# Designing a minibinder for large ribosomal subunit protein uL16c

Target, large ribosomal subunit protein uL16c: MLSPKRTRFRKQHRGRMKGISSRGNHISFGKYALQALEPAWITSRQIEAGRRAMTRNARRGGKIWVRIFPDKPVTLRPAETRMGSGKGSPEYWVAVVKPGRILYEMGGVTENIARRAISLAASKMPKRTQFIIS

Starting binder: MSYEEKKEKIRRALERLRRRNPDAAISAAYSLLTYFYLKLENAGEEDKEKIKDIIRMLRRILREVQ

Structure prediction before any mutation:
Amino acid sequence: MLSPKRTRFRKQHRGRMKGISSRGNHISFGKYALQALEPAWITSRQIEAGRRAMTRNARRGGKIWVRIFPDKPVTLRPAETRMGSGKGSPEYWVAVVKPGRILYEMGGVTENIARRAISLAASKMPKRTQFIIS
Amino acid sequence: MSYEEKKEKIRRALERLRRRNPDAAISAAYSLLTYFYLKLENAGEEDKEKIKDIIRMLRRILREVQ
Repeated sequence: MLSPKRTRFRKQHRGRMKGISSRGNHISFGKYALQALEPAWITSRQIEAGRRAMTRNARRGGKIWVRIFPDKPVTLRPAETRMGSGKGSPEYWVAVVKPGRILYEMGGVTENIARRAISLAASKMPKRTQFIIS
Repeated sequence: MSYEEKKEKIRRALERLRRRNPDAAISAAYSLLTYFYLKLENAGEEDKEKIKDIIRMLRRILREVQ
């Protein structure tokens, strides 16, 4: 039985509705997931590290869904000795994540395997996350 | 294979997969997005716009499947 959400987002852009109606706050594909608890910028390197950690622990039987992608460019500033330059710093990309965002999903594995795999992915994240079950 | 050929091959593969298994197509598109964003970090200037074009196509496909 489906319960309707009483706080459905309004279709129009009202600023706050994007945060409430943002997809990726609910498990869609798997049975287990890693969910963000804090706002964060998660780098493409961190996302890939989490994916690899889950893949190693899920092996052949598991399916893994990456629910975020790093679409925001960031420019690094050099160390103190290069202060004020900005040039020469490699550009990297981040996913902007709000609390409640599903980062990864996993299915086709036992709960014990999922907890281990997702715990390792959590250790690659820059902020606090939690394991959830669908 | 050029990036233009790669883009078209990916587009066709995702369309075929979407018809058979939309969830698998969504999963593949997310994985490809992460892969190409990593490639973008290491790309030479000449390749950056080509990689961005593939990324734009993948984002469009994800928007269409909701």

Every structure and outcome here is a computed prediction rather than a laboratory measurement.

## Round 1: L40->G, K48->H, R63->P

Q: What do L40->G in binder helix 2 and K48->H and R63->P in helix 3 do?

A: The variant is predicted to bind worse, so the starting binder remains the parent sequence. Neither is placed reliably on the target, so contacts offer no explanation, though glycine and proline both tend to weaken helices.

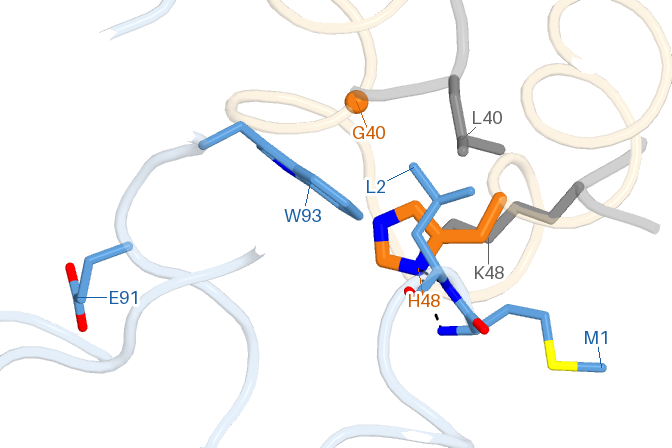
Binder K48->H and L40->G with target M1, L2, E91 and W93, with old side chains in gray, new ones in orange and target residues in blue. Throughout, dashed lines are the polar contacts of just the one model drawn; the description keeps to bonds found in a majority of the models.

## Round 2: R18->A, S31->I, V65->L

Q: What follows from R18->A, S31->I and V65->L, one in each binder helix?

A: Predicted affinity rises, and all three replacements are kept. The binder now adopts a definite position, with I31 against target R51. Its A18 and L65 make no lasting target contact, which points to I31, although no replacement is tested alone.

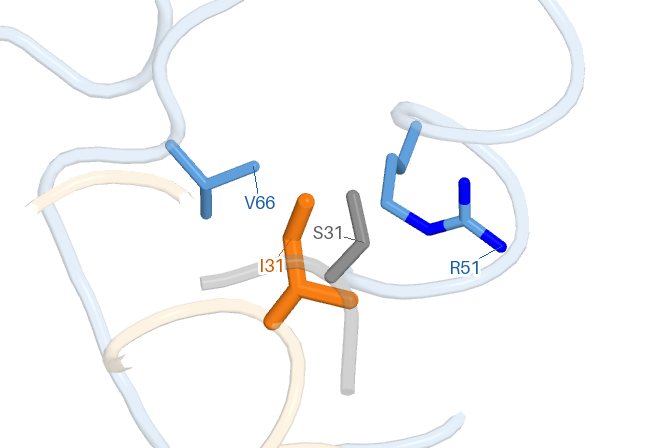
Binder S31->I with target R51 and V66.

## Round 3: L38->I

Q: Does L38->I in binder helix 2 matter?

A: It is predicted to stabilize the complex and joins the parent sequence. Leucine touches target S44, R45 and E48; isoleucine keeps S44 and E48, while binder E41 gains a salt bridge to target R45. The different branching may leave room for that pairing.

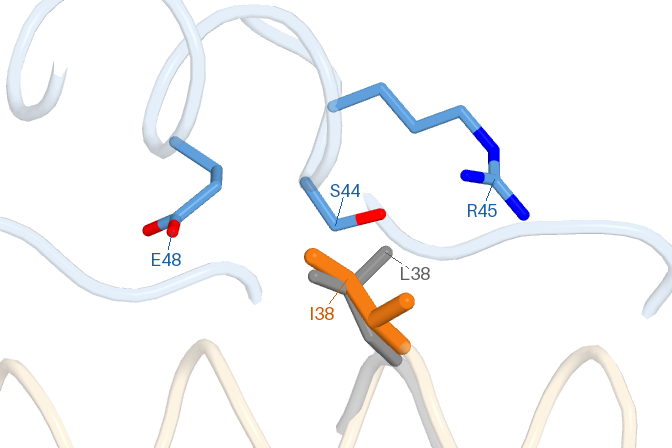
Binder L38->I with target S44, R45 and E48.

## Round 4: Y37->F

Q: What happens when Y37->F removes a hydroxyl from binder helix 2?

A: Predicted affinity falls sharply, and the tyrosine stays. Y37 rests against target P70, D71 and W93, whereas the variant has no dependable placement. The hydroxyl may suit the polar surroundings of D71, though no hydrogen bond is seen.

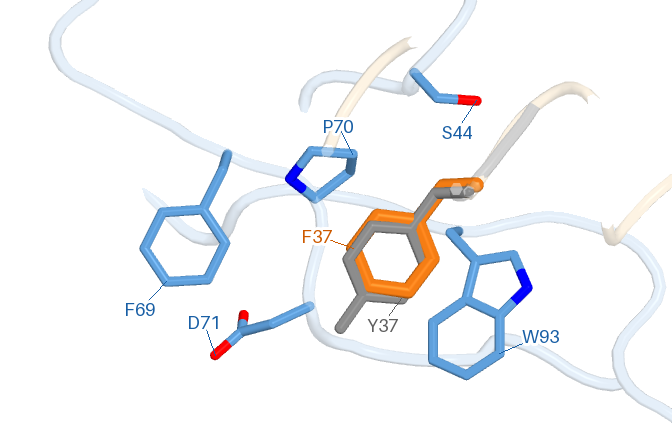
Binder Y37->F with target F69, P70, D71 and W93.

## Round 5: E41->D

Q: How does a shorter acid, E41->D, fare in binder helix 2?

A: It is predicted to bind far worse and is dropped. E41 forms a salt bridge with target R45, hydrogen-bonds to S44 and the W93 backbone, and lies against Y92 and W93. With aspartate, no clear binding position emerges, probably because the same charge cannot reach these partners.

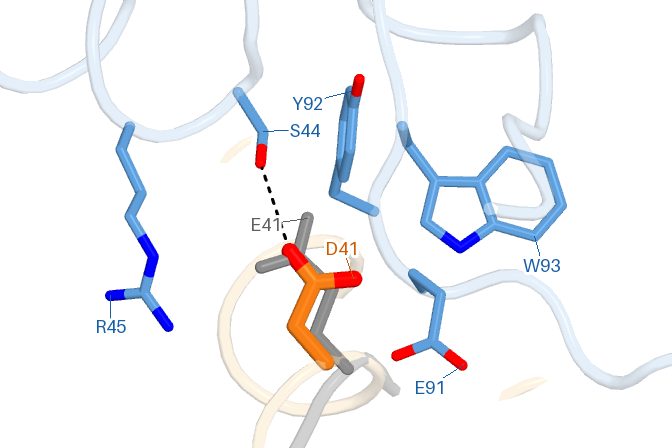
Binder E41->D with target S44, R45, Y92 and W93.

## Round 6: S27->N, T34->V

Q: What comes of pairing S27->N with T34->V in binder helix 2?

A: The pair is predicted to bind better and is carried forward. Like serine, N27 touches target W65 and hydrogen-bonds to the I64 backbone, but it also bonds to the V66 backbone. Binder V34 keeps threonine's contact with target I47 and trades P70 for F69. Elsewhere, binder R59 gains a salt bridge to target D71. The amide's reach and valine's nonpolar surface could each contribute.

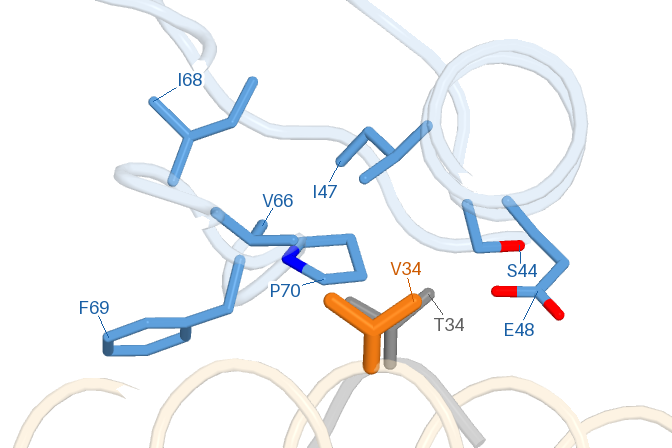
Binder T34->V with target I47, F69 and P70.

## Round 7: L33->F

Q: What does an aromatic ring, L33->F, do in binder helix 2?

A: It is predicted to destabilize the complex greatly, so leucine remains. L33 sits against target F69, while the variant cannot be placed with confidence. The ring may be too bulky there.

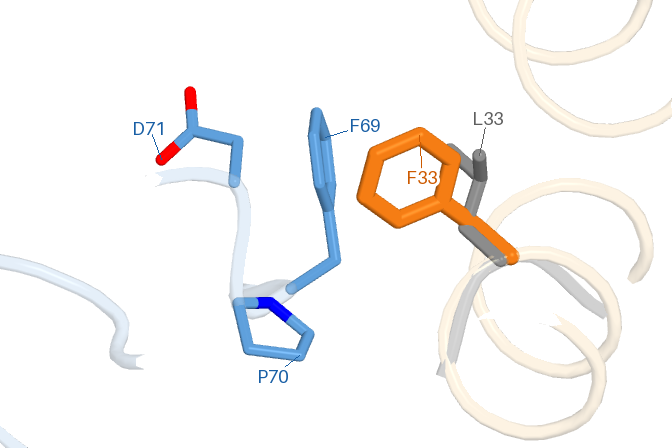
Binder L33->F, overlaid on the parent's pose, with target F69, P70 and D71.

## Round 8: N27->M, L33->K

Q: How does the binder respond to N27->M with L33->K?

A: Predicted affinity drops steeply, and neither is kept. The variant lacks a settled position. Methionine cannot reproduce N27's hydrogen bonds to the target backbone, and lysine brings a charge where L33 meets target F69; either could be responsible.

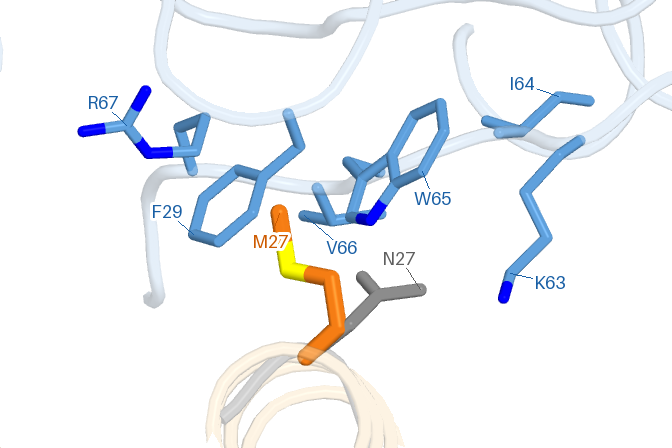
Binder N27->M, overlaid on the parent's pose, with target I64, W65 and V66.

## Round 9: Y37->F

Q: What does Y37->F do now that the binder carries N27 and V34?

A: The variant is predicted to bind worse, leaving the parent sequence unchanged. This time it stays docked, with the ring keeping target P70, D71 and W93 but losing F69. The contacts gained in round 6 may cushion the replacement.

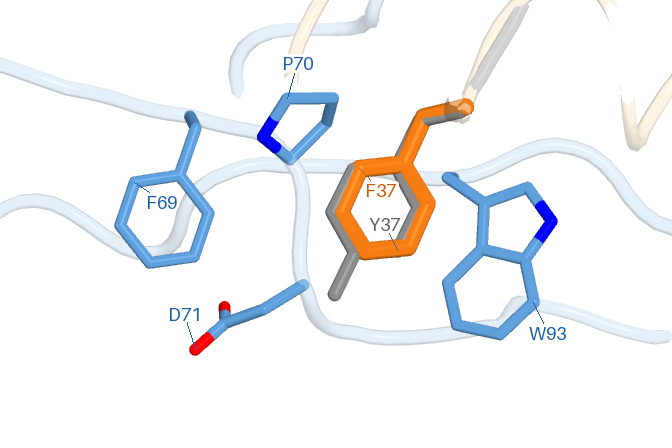
Binder Y37->F, with the parent overlaid on the new pose, and target F69, P70, D71 and W93.

## Round 10: N27->Q, I38->W

Q: What about two larger side chains in binder helix 2, N27->Q and I38->W?

A: Modelled binding is much worse, and both are discarded. No reliable complex forms in the prediction. Glutamine may overshoot the backbone of target I64 and V66, or tryptophan may crowd target S44 and E48, where isoleucine fits.

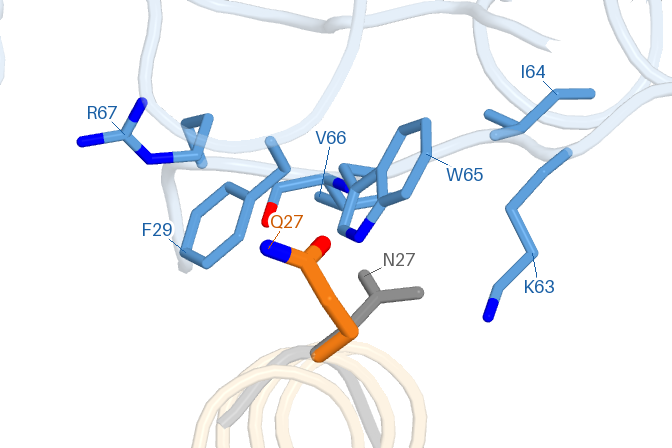
Binder N27->Q, overlaid on the parent's pose, with target I64, W65 and V66.

## Round 11: N27->A, V34->N, M57->H

Q: How do N27->A and V34->N in binder helix 2 combine with M57->H in helix 3?

A: Together they are predicted to destabilize the complex severely, so the parent sequence stands. The binder's placement becomes uncertain. Alanine removes N27's hydrogen-bonding amide, and asparagine makes the contact with target I47 and F69 polar. Binder M57 has no consistent target contact, but might matter for folding. These effects cannot be separated.

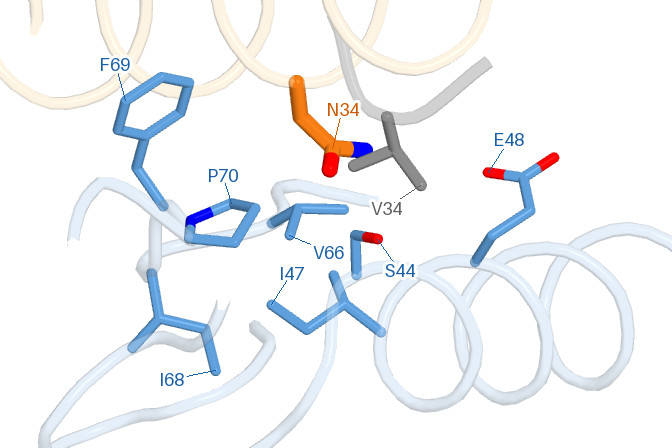
Binder V34->N with target I47, F69 and P70.

## Round 12: N21->D

Q: What is the effect of N21->D in a binder loop?

A: Predicted affinity rises greatly, and D21 enters the parent sequence. Asparagine has no regular target partner, and aspartate only grazes target K63. Attraction between opposite charges is plausible, but so slight a contact does not explain the size of the gain.

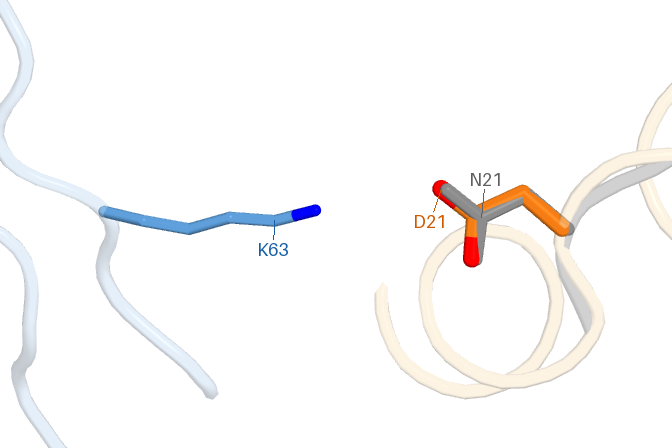
Binder N21->D, with the parent overlaid on the new pose, and target K63.

## Round 13: I31->R

Q: What happens with I31->R in binder helix 2?

A: The design is predicted to bind worse, so isoleucine is retained. I31 nestles against target R51 and V66, whereas arginine brings its positive charge near R51, and binder N27 loses its hydrogen bond to the V66 backbone. Repulsion and lost packing are likely causes.

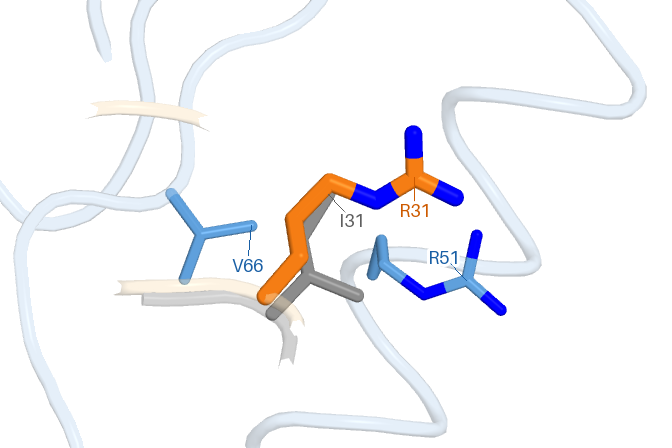
Binder I31->R with target R51 and V66.

## Round 14: Y35->K, Y37->F, N42->D

Q: What results from Y35->K, Y37->F and N42->D together in binder helix 2?

A: The combination is predicted to stabilize the complex, and all three are kept. The binder shifts, and positions 35 and 42, previously without lasting contacts, engage the target. K35 meets target E48, despite the like charge of R51 nearby, and D42 forms a salt bridge with target R45. F37 keeps target F69, P70 and W93 but loses D71. Since Y37->F alone lowers predicted affinity in rounds 4 and 9, its companions probably offset or accommodate it.

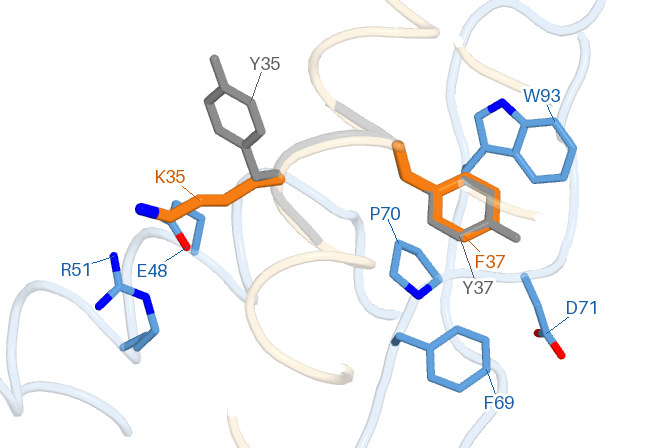
Binder Y37->F and Y35->K with target E48, R51, F69, P70, D71 and W93.

## Round 15: L40->I

Q: How does L40->I fare in binder helix 2?

A: Predicted affinity falls, and leucine stays. Both side chains touch target W93, and binder F37 even gains contact with target D71, so the contacts do not account for the loss.

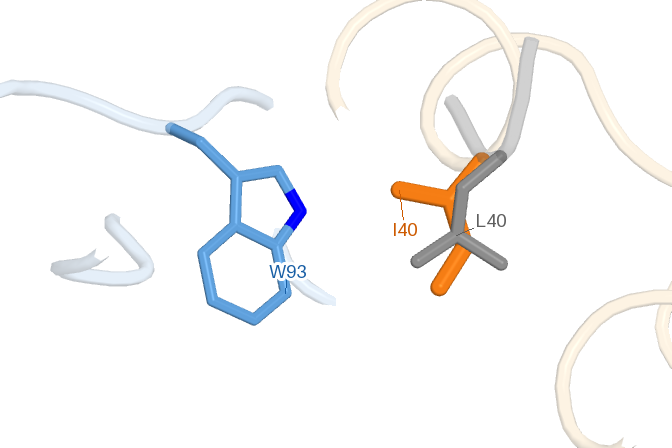
Binder L40->I with target W93.

## Round 16: V34->Y, R59->Y

Q: What do V34->Y in binder helix 2 and R59->Y in helix 3 do?

A: This variant is predicted to bind far worse and is set aside. It finds no convincing position on the target. V34 fits among target I47, E48, F69 and P70, where tyrosine may be too large. Replacing R59, which touches target F69, also removes the charge that pairs with D71.

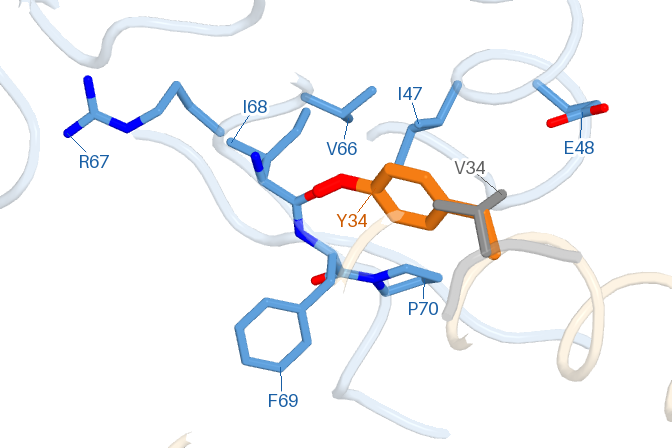
Binder V34->Y with target I47, E48, F69 and P70.

## The resulting design

The best design comes from round 14 and is predicted to bind far better than the start, with a confidently modelled interface. It carries R18->A, N21->D, S27->N, S31->I, T34->V, Y35->K, Y37->F, L38->I, N42->D and V65->L.

Final binder: MSYEEKKEKIRRALERLARRDPDAAINAAYILLVKFFIKLEDAGEEDKEKIKDIIRMLRRILRELQ

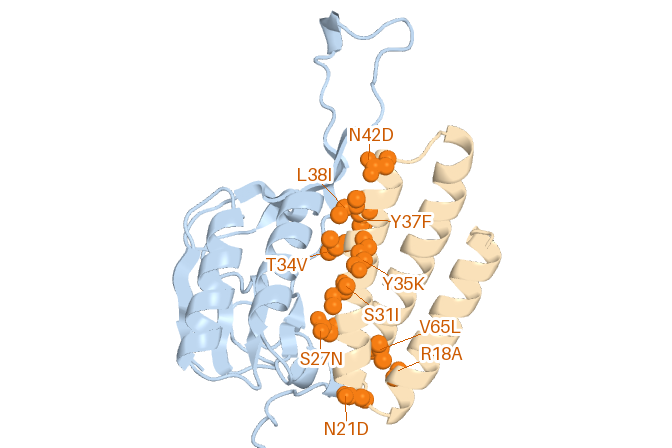
The final complex, with the target in pale blue, the binder in pale orange and side chains that differ from the start as orange spheres.

## What this target wants from a binder

The predictions favor an interface carried by binder helix 2, with modestly sized nonpolar side chains: I31 against target R51 and V66, L33 against target F69, V34 against target I47 and F69, I38 against target S44 and E48, and L40 against target W93. Binder Y30, never varied, lies along target V66 to F69. The ring at binder position 37 covers target F69, P70 and W93, with tyrosine preferred when that position alone changes.

Around this core, they favor polar groups of suitable reach: binder N27 for the backbone of target I64 and V66, and binder E41 for target S44, R45 and the W93 backbone. Aspartate at binder loop position 21, near target K63, brings a large predicted gain. Binder K35 and D42, facing target E48 and R45, are supported only as part of a combination. From helix 3, binder R59 pairs with target D71, and binder L62 touches target F69.

The predictions disfavor a shorter acid at binder position 41, arginine at 31, phenylalanine at 33 and isoleucine at 40. With less certainty, because the replacements come in groups, they also argue against exchanging N27 or R59, adding charge at 33 or polarity at 34, and placing large rings at 34 or 38.